# Editing a minibinder against a bacterial DUF86 protein

The site on this bacterial DUF86 domain-containing protein mixes greasy side chains with acidic and hydroxyl-bearing ones. A binder has to cover the nonpolar surface without burying polar groups that then lack a partner. Here a 64-residue minibinder is edited in rounds, each made on the best design so far, the current lead. All structures and binding effects are computed, not measured, and may be mistaken.

Target sequence: MRTDRLYLADITEAAEDIQRFIGTTTENEFVGHDMMKSAVLQKLMVIGEAASRISAELTARHPEIPWRDIAGFRNIAVHAYFSVDWRIVWATATKDVPALAEQILALQH

Starting binder: MITEEQKELIDELAKRVREVPEKGDYANLRALLDYDKIKRHGLGEDKEDLTVEELKEMLRRYPR

Predicted starting complex, target first:
Amino acid sequence: MRTDRLYLADITEAAEDIQRFIGTTTENEFVGHDMMKSAVLQKLMVIGEAASRISAELTARHPEIPWRDIAGFRNIAVHAYFSVDWRIVWATATKDVPALAEQILALQH
Amino acid sequence: MITEEQKELIDELAKRVREVPEKGDYANLRALLDYDKIKRHGLGEDKEDLTVEELKEMLRRYPR
């Protein structure tokens, strides 16, 4: 419960960092930006690690959030750097991550 | 070590995953994970090969 709160905060903080890193960057600029791509991928791994550590009690109460899929991010940065499609990473970072952050914030109300 | 059938399914799956439309239902997140998995299998990097049945199940997530 208290520990879950820390992991939820880790997720929202990493999601905010991704938005800050990207800023007004376009998709085409992103896919050619090695430093930004690495930073975004690292933040996705942080989100995955935090999601993997959230208690079964909390995840059972919120089945609308795909906790198992989100936890899968922890493996992407370590094993998949050369195999990911960076346009899909872009779509994930700009669409799904903000939606996740919104749902995580809503859990606290 | 992958069969010709597996290779054809991997190639088709990779094409469909890259064509995922923008959606607010975590579709991009799933596409990212699926593409990584099939790409690593296509390169022979994973210890366990995806079966034809598993590849066909994944294809159902990306209908034409």
């Amino acid at each position: 419960m208290r520990t879950d709160r820390l992991y939820l905060a880790d997720i929202t903080e990493a999601a905010e960092d991704i938005q800050r890193f990207i800023g007004t960057t376009t998709e085409n600029e992103f896919v050619g930006h090695d430093m930004m791509k690495s930073a975004v991928l690292q933040k996705l791994m942080v989100i995955g690690e935090a999601a993997s550590r959230i208690s079964a009690e909390l995840t059972a109460r919120h089945p609308e959030i795909p906790w198992r899929d989100i936890a899968g991010f922890r493996n992407i940065a370590v094993h998949a750097y050369f195999s990911v499609d960076w346009r899909i990473v872009w779509a994930t970072a700009t669409k799904d991550v903000p939606a996740l952050a919104e749902q995580i914030l809503a859990l606290q109300h | 070590m992958i069969t010709e059938e597996q290779k054809e399914l991997i190639d088709e799956l990779a094409k469909r995953v890259r064509e995922v439309p923008e959606k607010g239902d975590y579709a991009n997140l799933r596409a990212l994970l699926d593409y990584d998995k099939i790409k690593r299998h296509g390169l022979g990097e994973d210890k366990e090969d995806l079966t034809v049945e598993e590849l066909k199940e994944m294809l159902r997530r990306y209908p034409r």

## Round 1: Leu29 to Tyr, Ala31 to Gly

Both edits fall in the binder's second helix. Leu29 lies against target Asp69, Ile70, Phe73 and Asp96, while Ala31 grazes target Ile88. The binder bearing both is predicted to engage the target far less tightly than the current lead, and is dropped.

No reliable bound structure emerges. Tyrosine may crowd the leucine's space, or glycine may loosen the helix; the pair cannot be separated.

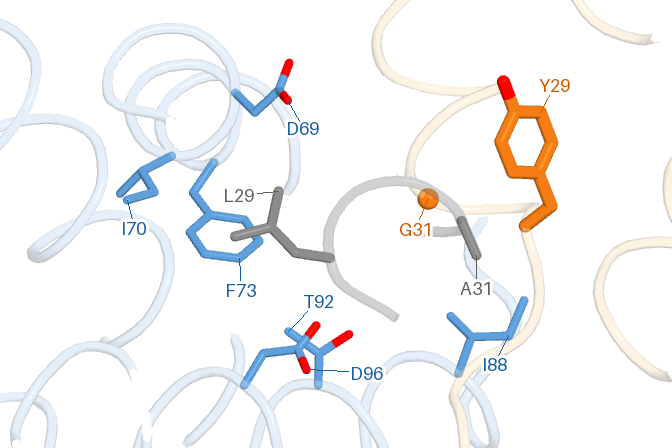
Leu29 to Tyr and Ala31 to Gly overlaid on the earlier pose near target Ile70, Phe73 and Ile88, with old side chains gray, new ones orange and target residues blue. In every panel, a dashed line is a polar contact in that particular model; a bond that most other predictions lack is treated as absent in the text.

## Round 2: Pro21 to His

Binder Pro21 sits in a loop with no lasting target contact. The prediction classes the edit as affinity-neutral, and the lead stands.

Histidine finds no partner either, and binder Leu32 loses touch with target Val84 at no apparent cost.

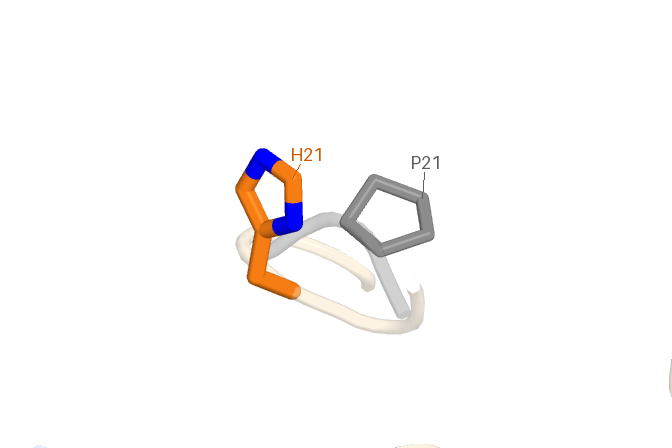
Pro21 to His, with no target residue close enough to draw.

## Round 3: Ala31 to Ile

This time binder Ala31, at the edge of target Ile88, changes alone. The variant's predicted grip is far looser than before, so alanine stays.

The complex cannot be modelled with confidence. A branched side chain probably needs more room than this spot offers.

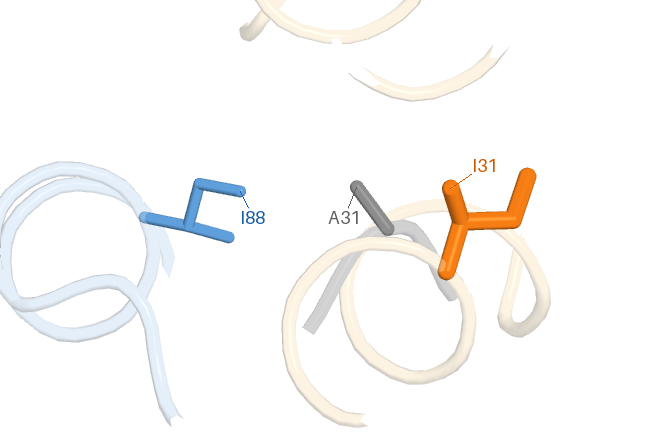
Ala31 to Ile overlaid on the earlier pose beside target Ile88.

## Round 4: Asp36 to His

Binder Asp36, in the second helix, touches target Ile76 and hydrogen-bonds to target Ser83. The His36 form is predicted to grip the target more tightly and becomes the current lead.

Histidine makes the same contacts, so they do not explain the gain. Possibly a largely neutral ring is easier than a carboxylate to bury beside isoleucine.

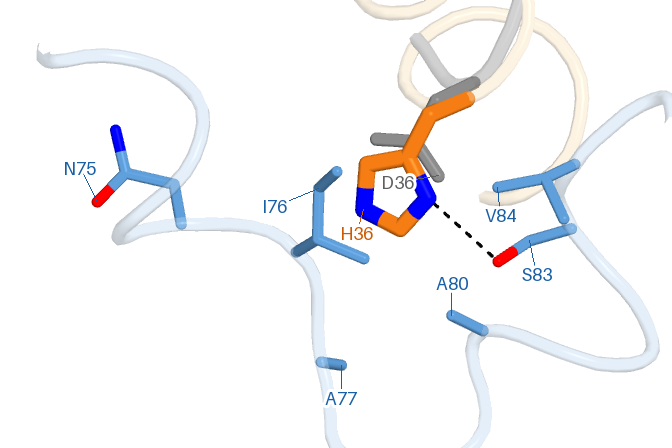
Asp36 to His near target Ile76, Ala80 and Ser83.

## Round 5: Asn28 to Ser, Leu29 to Glu, Leu43 to Phe

Binder Asn28, early in the second helix, meets target Ala91, Thr92 and Asp96, hydrogen-bonding to the last two. Leu29 covers target Ile70 and Phe73, and loop residue Leu43 brushes target Phe82. The binder bearing all three edits is expected to engage far less tightly than the current lead, and is discarded.

Its placement is uncertain. Glutamate is a plausible culprit, bringing negative charge between target Asp69 and Asp96, but it is not tested alone.

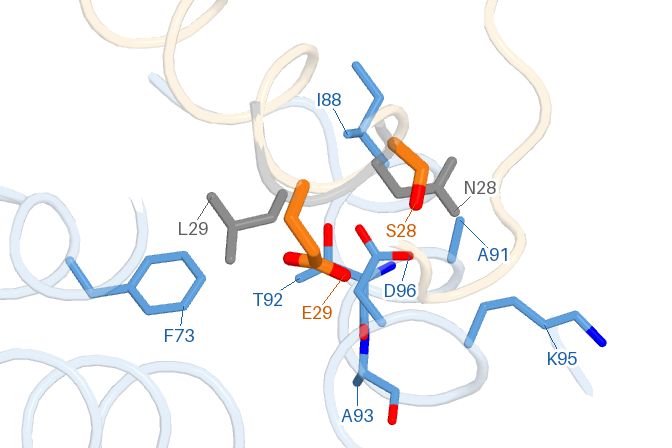
Leu29 to Glu and Asn28 to Ser overlaid on the earlier pose near target Phe73, Thr92 and Asp96.

## Round 6: Asn28 to Arg, Tyr35 to Phe

Binder Asn28 is hydrogen-bonded to target Thr92 and Asp96, and Tyr35, farther along the helix, rests on target Ser83, Val84, Asp85 and Ile88. The prediction classes the pair as strongly affinity-reducing, and neither edit is kept.

No dependable complex results. Arginine may be too long for so close an approach, though the round isolates neither edit.

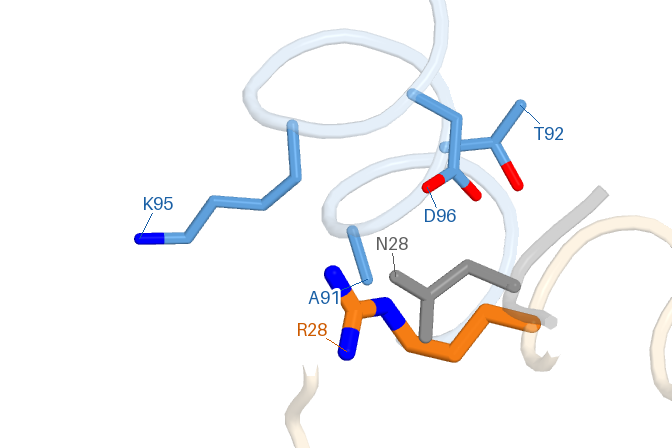
Asn28 to Arg near target Ala91, Thr92, Lys95 and Asp96.

## Round 7: Ala27 to Ser

Binder Ala27 begins the second helix and only skims target Asp96. The Ser27 variant's computed grip is tighter than before, making it the current lead.

Serine is just as marginal a contact, but its surroundings shift. Binder Glu22 reaches target Ala91, His36 reaches target Ala80, and Leu29 gains a backbone hydrogen bond to target Thr92, while Asn28 loses some packing. The benefit may come from reseating the helix.

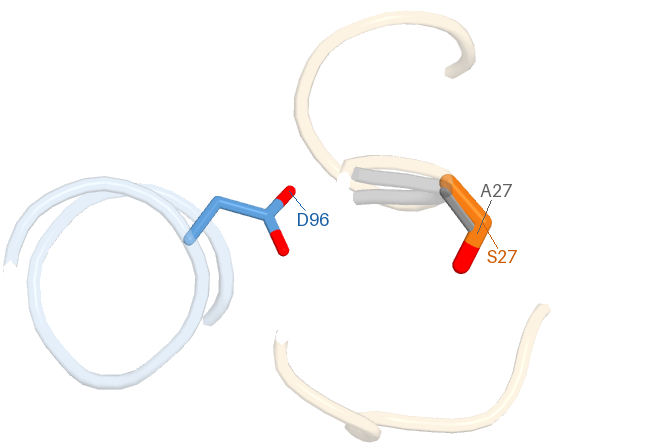
Ala27 to Ser beside target Asp96.

## Round 8: Val17 to Ile, Glu22 to Gln

Binder Val17, in the first helix, grazes target Ile88. Loop residue Glu22 touches target Ala91 and Lys95 but lies near the like charge of target Glu27. The doubly edited form is predicted to grip more tightly and takes over as lead.

Ile17 remains peripheral, while Gln22 hydrogen-bonds to target Glu27 and lies against target Trp90 and Ala91. Trading repulsion for a hydrogen bond is an attractive explanation, although Ile17 may contribute.

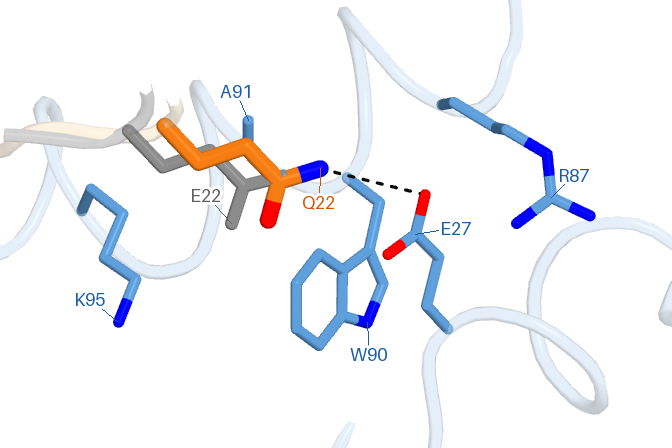
Glu22 to Gln near target Glu27, Trp90, Ala91 and Lys95.

## Round 9: Asn28 to Ala

Binder Asn28 now contacts target Ala91 and Thr92, with backbone hydrogen bonds to target Thr92 and Asp96. The binder bearing Ala28 is predicted to engage less tightly than the current lead, so asparagine stays.

The backbone bonds survive and binder Ala31 settles against target Ile88, but packing with Thr92 disappears, as does the bond from binder Gln22 to target Glu27. Asparagine's shape seems to matter.

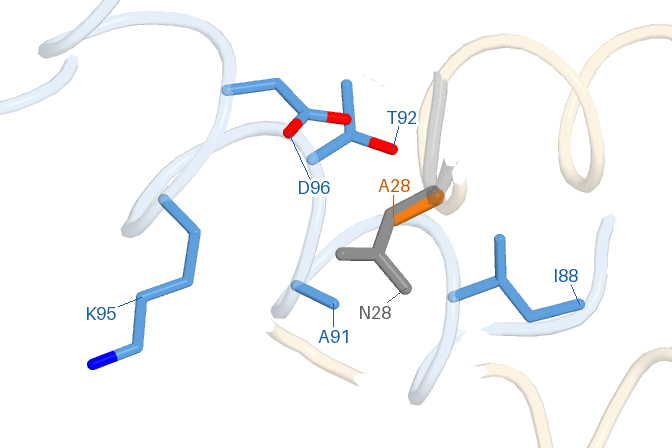
Asn28 to Ala near target Ala91, Thr92 and Asp96.

## Round 10: Ala14 to Ile

Binder Ala14, in the first helix, has no steady target contact. The edit is computed to be affinity-neutral and is not adopted.

Isoleucine makes no lasting contact either, so its extra greasy surface presumably goes unused by the target.

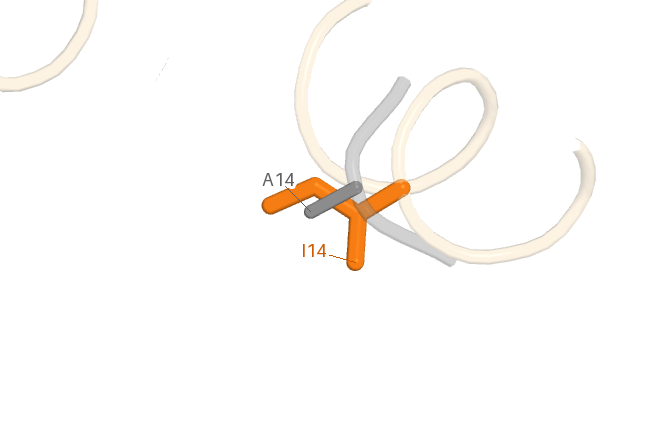
Ala14 to Ile, with no target residue close enough to draw.

## Round 11: Pro21 to His

The loop edit returns, with binder Pro21 still clear of the target but now next to Gln22. The variant's predicted grip is looser than before, and proline stays.

Histidine remains unpartnered. Binder Asn28 and Ala31 gain some packing, but Gln22 loses its bond to target Glu27 and Tyr26 its packing with target Asp96. Proline may help position Gln22, which would explain why the edit was harmless before that bond existed.

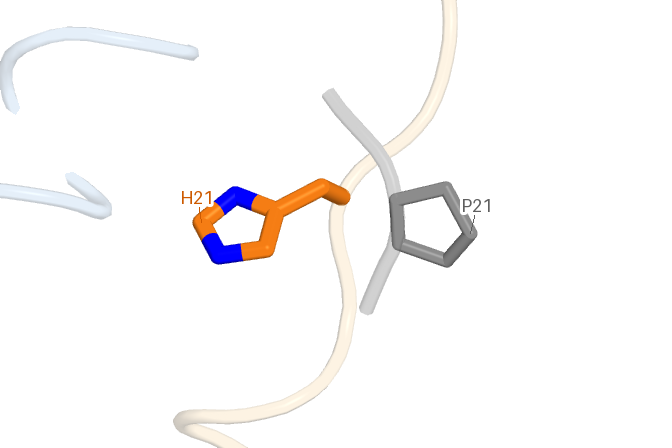
Pro21 to His, again with no target residue near enough to show.

## Round 12: Arg30 to His, Leu32 to Asp

In the binder's second helix, Arg30 forms a salt bridge with target Asp69, and Leu32 nestles among target Phe73, Ile88, Val89 and Thr92. The edited form is predicted to grip far less tightly and is set aside.

No trustworthy binding mode is found. Burying aspartate in a greasy patch is probably costly, though the arginine is lost at the same time.

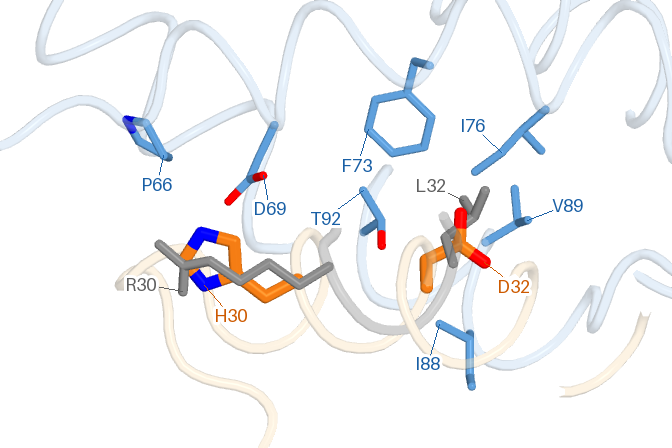
Leu32 to Asp and Arg30 to His overlaid on the earlier design near target Asp69, Phe73, Ile88 and Val89.

## Round 13: Arg30 to Lys

Binder Arg30, paired with target Asp69, now changes alone. The binder bearing Lys30 is expected to engage about as tightly as the current lead, which is retained.

Lysine still touches Asp69 but forms no salt bridge. The bridge appears dispensable, at least while a positive charge remains nearby.

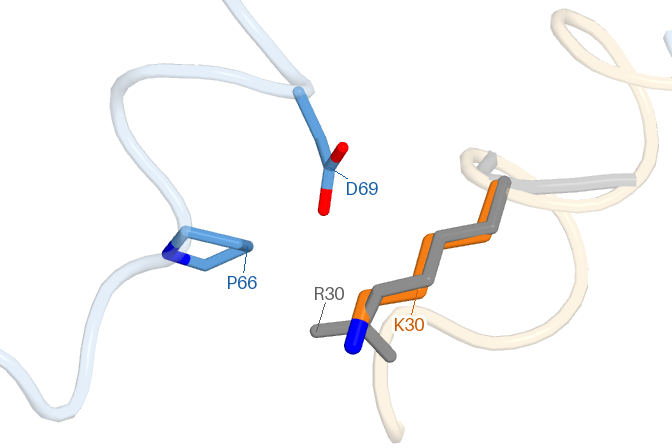
Arg30 to Lys near target Pro66 and Asp69.

## Round 14: Ala31 to Trp

Binder Ala31 still just brushes target Ile88. The prediction classes tryptophan here as strongly affinity-reducing, so alanine remains.

As with isoleucine, no credible complex forms. Light contact evidently need not mean spare room: bulk here may obstruct the target or disturb the binder's own fold.

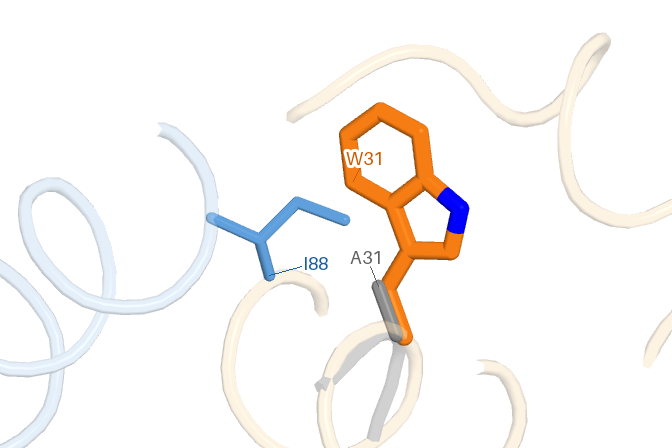
Ala31 to Trp beside target Ile88.

## Round 15: Leu29 to Met

Binder Leu29 touches target Asp69, Ile70, Phe73 and Asp96, and its backbone bonds to target Thr92 and Asp96. The Met29 variant's modelled grip is no tighter or looser than before, and the lead is unchanged.

Methionine reaches target Val97 and Leu100 but gives up Asp69 and the Thr92 bond. The exchange seems even, suggesting that the site accepts differently shaped aliphatic chains.

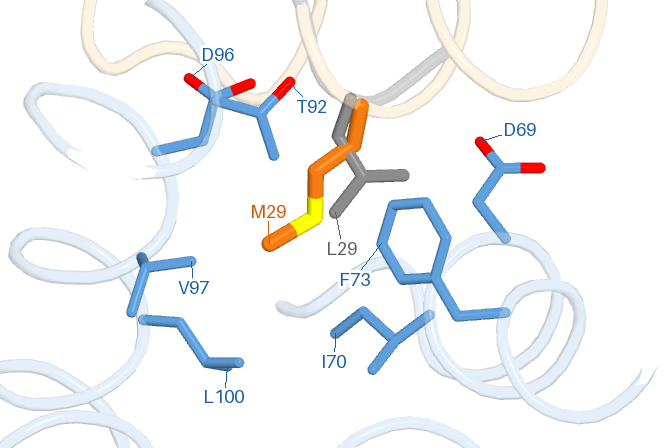
Leu29 to Met near target Ile70, Phe73, Val97 and Leu100.

## Round 16: Ser27 to Asp, His36 to Met

Binder Ser27 skims target Asp96, while His36 touches target Ile76 and Ala80 and hydrogen-bonds to target Ser83. The form carrying both edits is predicted to grip less tightly and is dropped.

Met36 contacts Ile76 and target Val84 but loses the Ser83 bond, and Asp27 puts an acid near Asp96. Binder Asn28 gains a hydrogen bond to Asp96, while binder Asp25 loses its backbone bond there and Gln22 its bond to target Glu27. Either edit could be responsible.

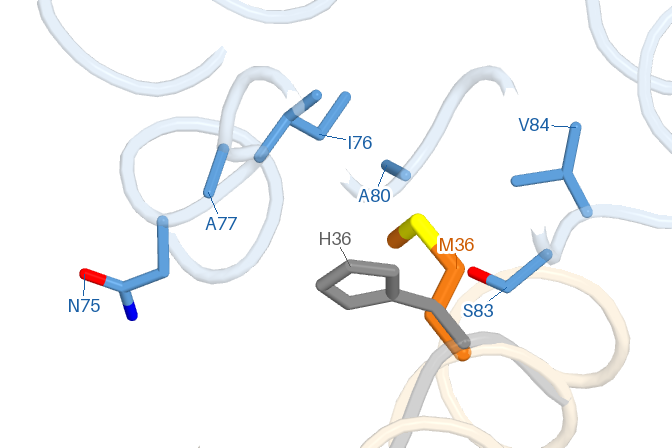
His36 to Met near target Ile76, Ser83 and Val84.

## Round 17: Leu29 to Ile, Tyr35 to Phe, Arg40 to Ser

Along the binder's second helix, Leu29 covers target Ile70 and Phe73, Tyr35 spans target Ser83, Val84, Asp85 and Ile88, and Arg40 grazes target Asn75, Ala77 and Ser83. The binder bearing all three edits is predicted to engage more tightly than the current lead, and replaces it.

Ile29 keeps leucine's packing but loses the backbone bond to target Thr92. Phe35 keeps tyrosine's partners except Ser83, which Ser40 only brushes, and binder Asn28 regains packing with target Asp96. These contacts do not clearly explain the gain, and no single edit can claim it. Phe35 is tolerated here, which casts suspicion on Arg28 in round 6.

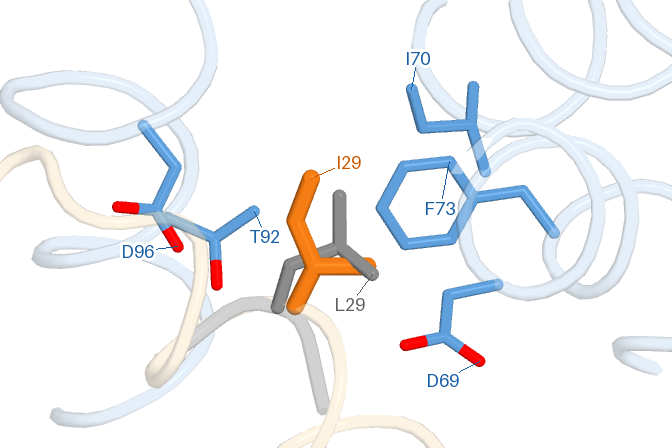
Leu29 to Ile near target Asp69, Ile70, Phe73 and Asp96.

## Round 18: Asn28 to Thr

Binder Asn28 lies against target Ala91, Thr92 and Asp96, with backbone bonds to the last two. The prediction classes threonine as affinity-reducing, so asparagine is kept.

Thr28 adds side-chain hydrogen bonds to Thr92 and Asp96 but packs only against Ala91. Binder Tyr26 gains contacts, while Gln22 loses its bond to target Glu27 and Phe35 slips off target Ile88. As with alanine, poorer fit seems to be the cost, and added hydrogen bonds do not repay it.

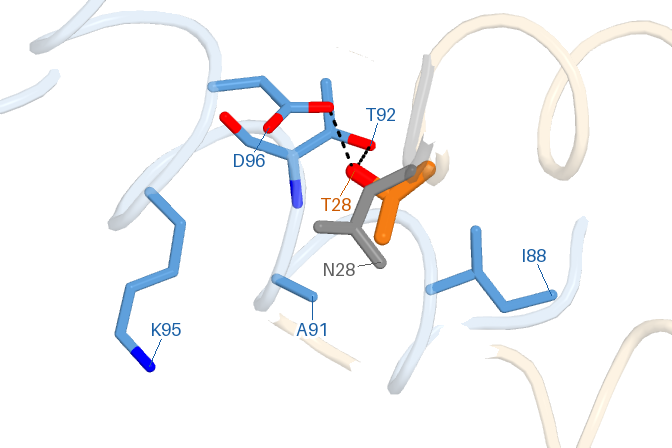
Asn28 to Thr near target Ala91, Thr92 and Asp96.

## The final design

The best design is the lead from round 17, carrying Ile17, Gln22, Ser27, Ile29, Phe35, His36 and Ser40. It is predicted to bind far better than the start, with a confidently modelled interface.

Final binder: MITEEQKELIDELAKRIREVPQKGDYSNIRALLDFHKIKSHGLGEDKEDLTVEELKEMLRRYPR

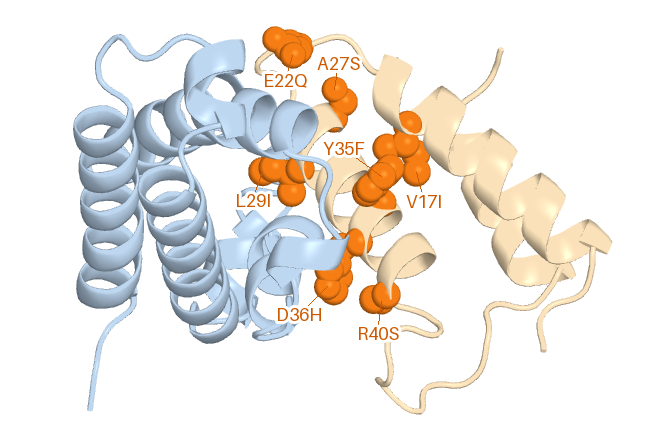
The whole final complex, with the target pale blue, the binder pale orange and side chains that differ from the start as orange spheres.

## What this target wants from a binder

The predictions favor a helix with a nonpolar face: an aliphatic residue at binder position 29 against target Ile70 and Phe73, leucine at 32 against target Phe73, Ile88 and Val89, and an aromatic ring at 35 over target Val84 and Ile88.

Around that face, they favor binder Asn28 fitted against target Thr92 and Asp96, serine at 27, and histidine at 36, bonded to target Ser83. Arginine or lysine serves at 30, near target Asp69. Binder Gln22, preceded by Pro21, offers a hydrogen bond to target Glu27, and loss of that bond repeatedly accompanies weaker predicted binding. Binder Arg18, Tyr26, Leu33 and Lys39 also contact the target but are never varied.

The predictions disfavor bulk at binder position 31 and every tested replacement for Asn28. Acids at 29 or 32 also look best avoided, although those appear only alongside other edits.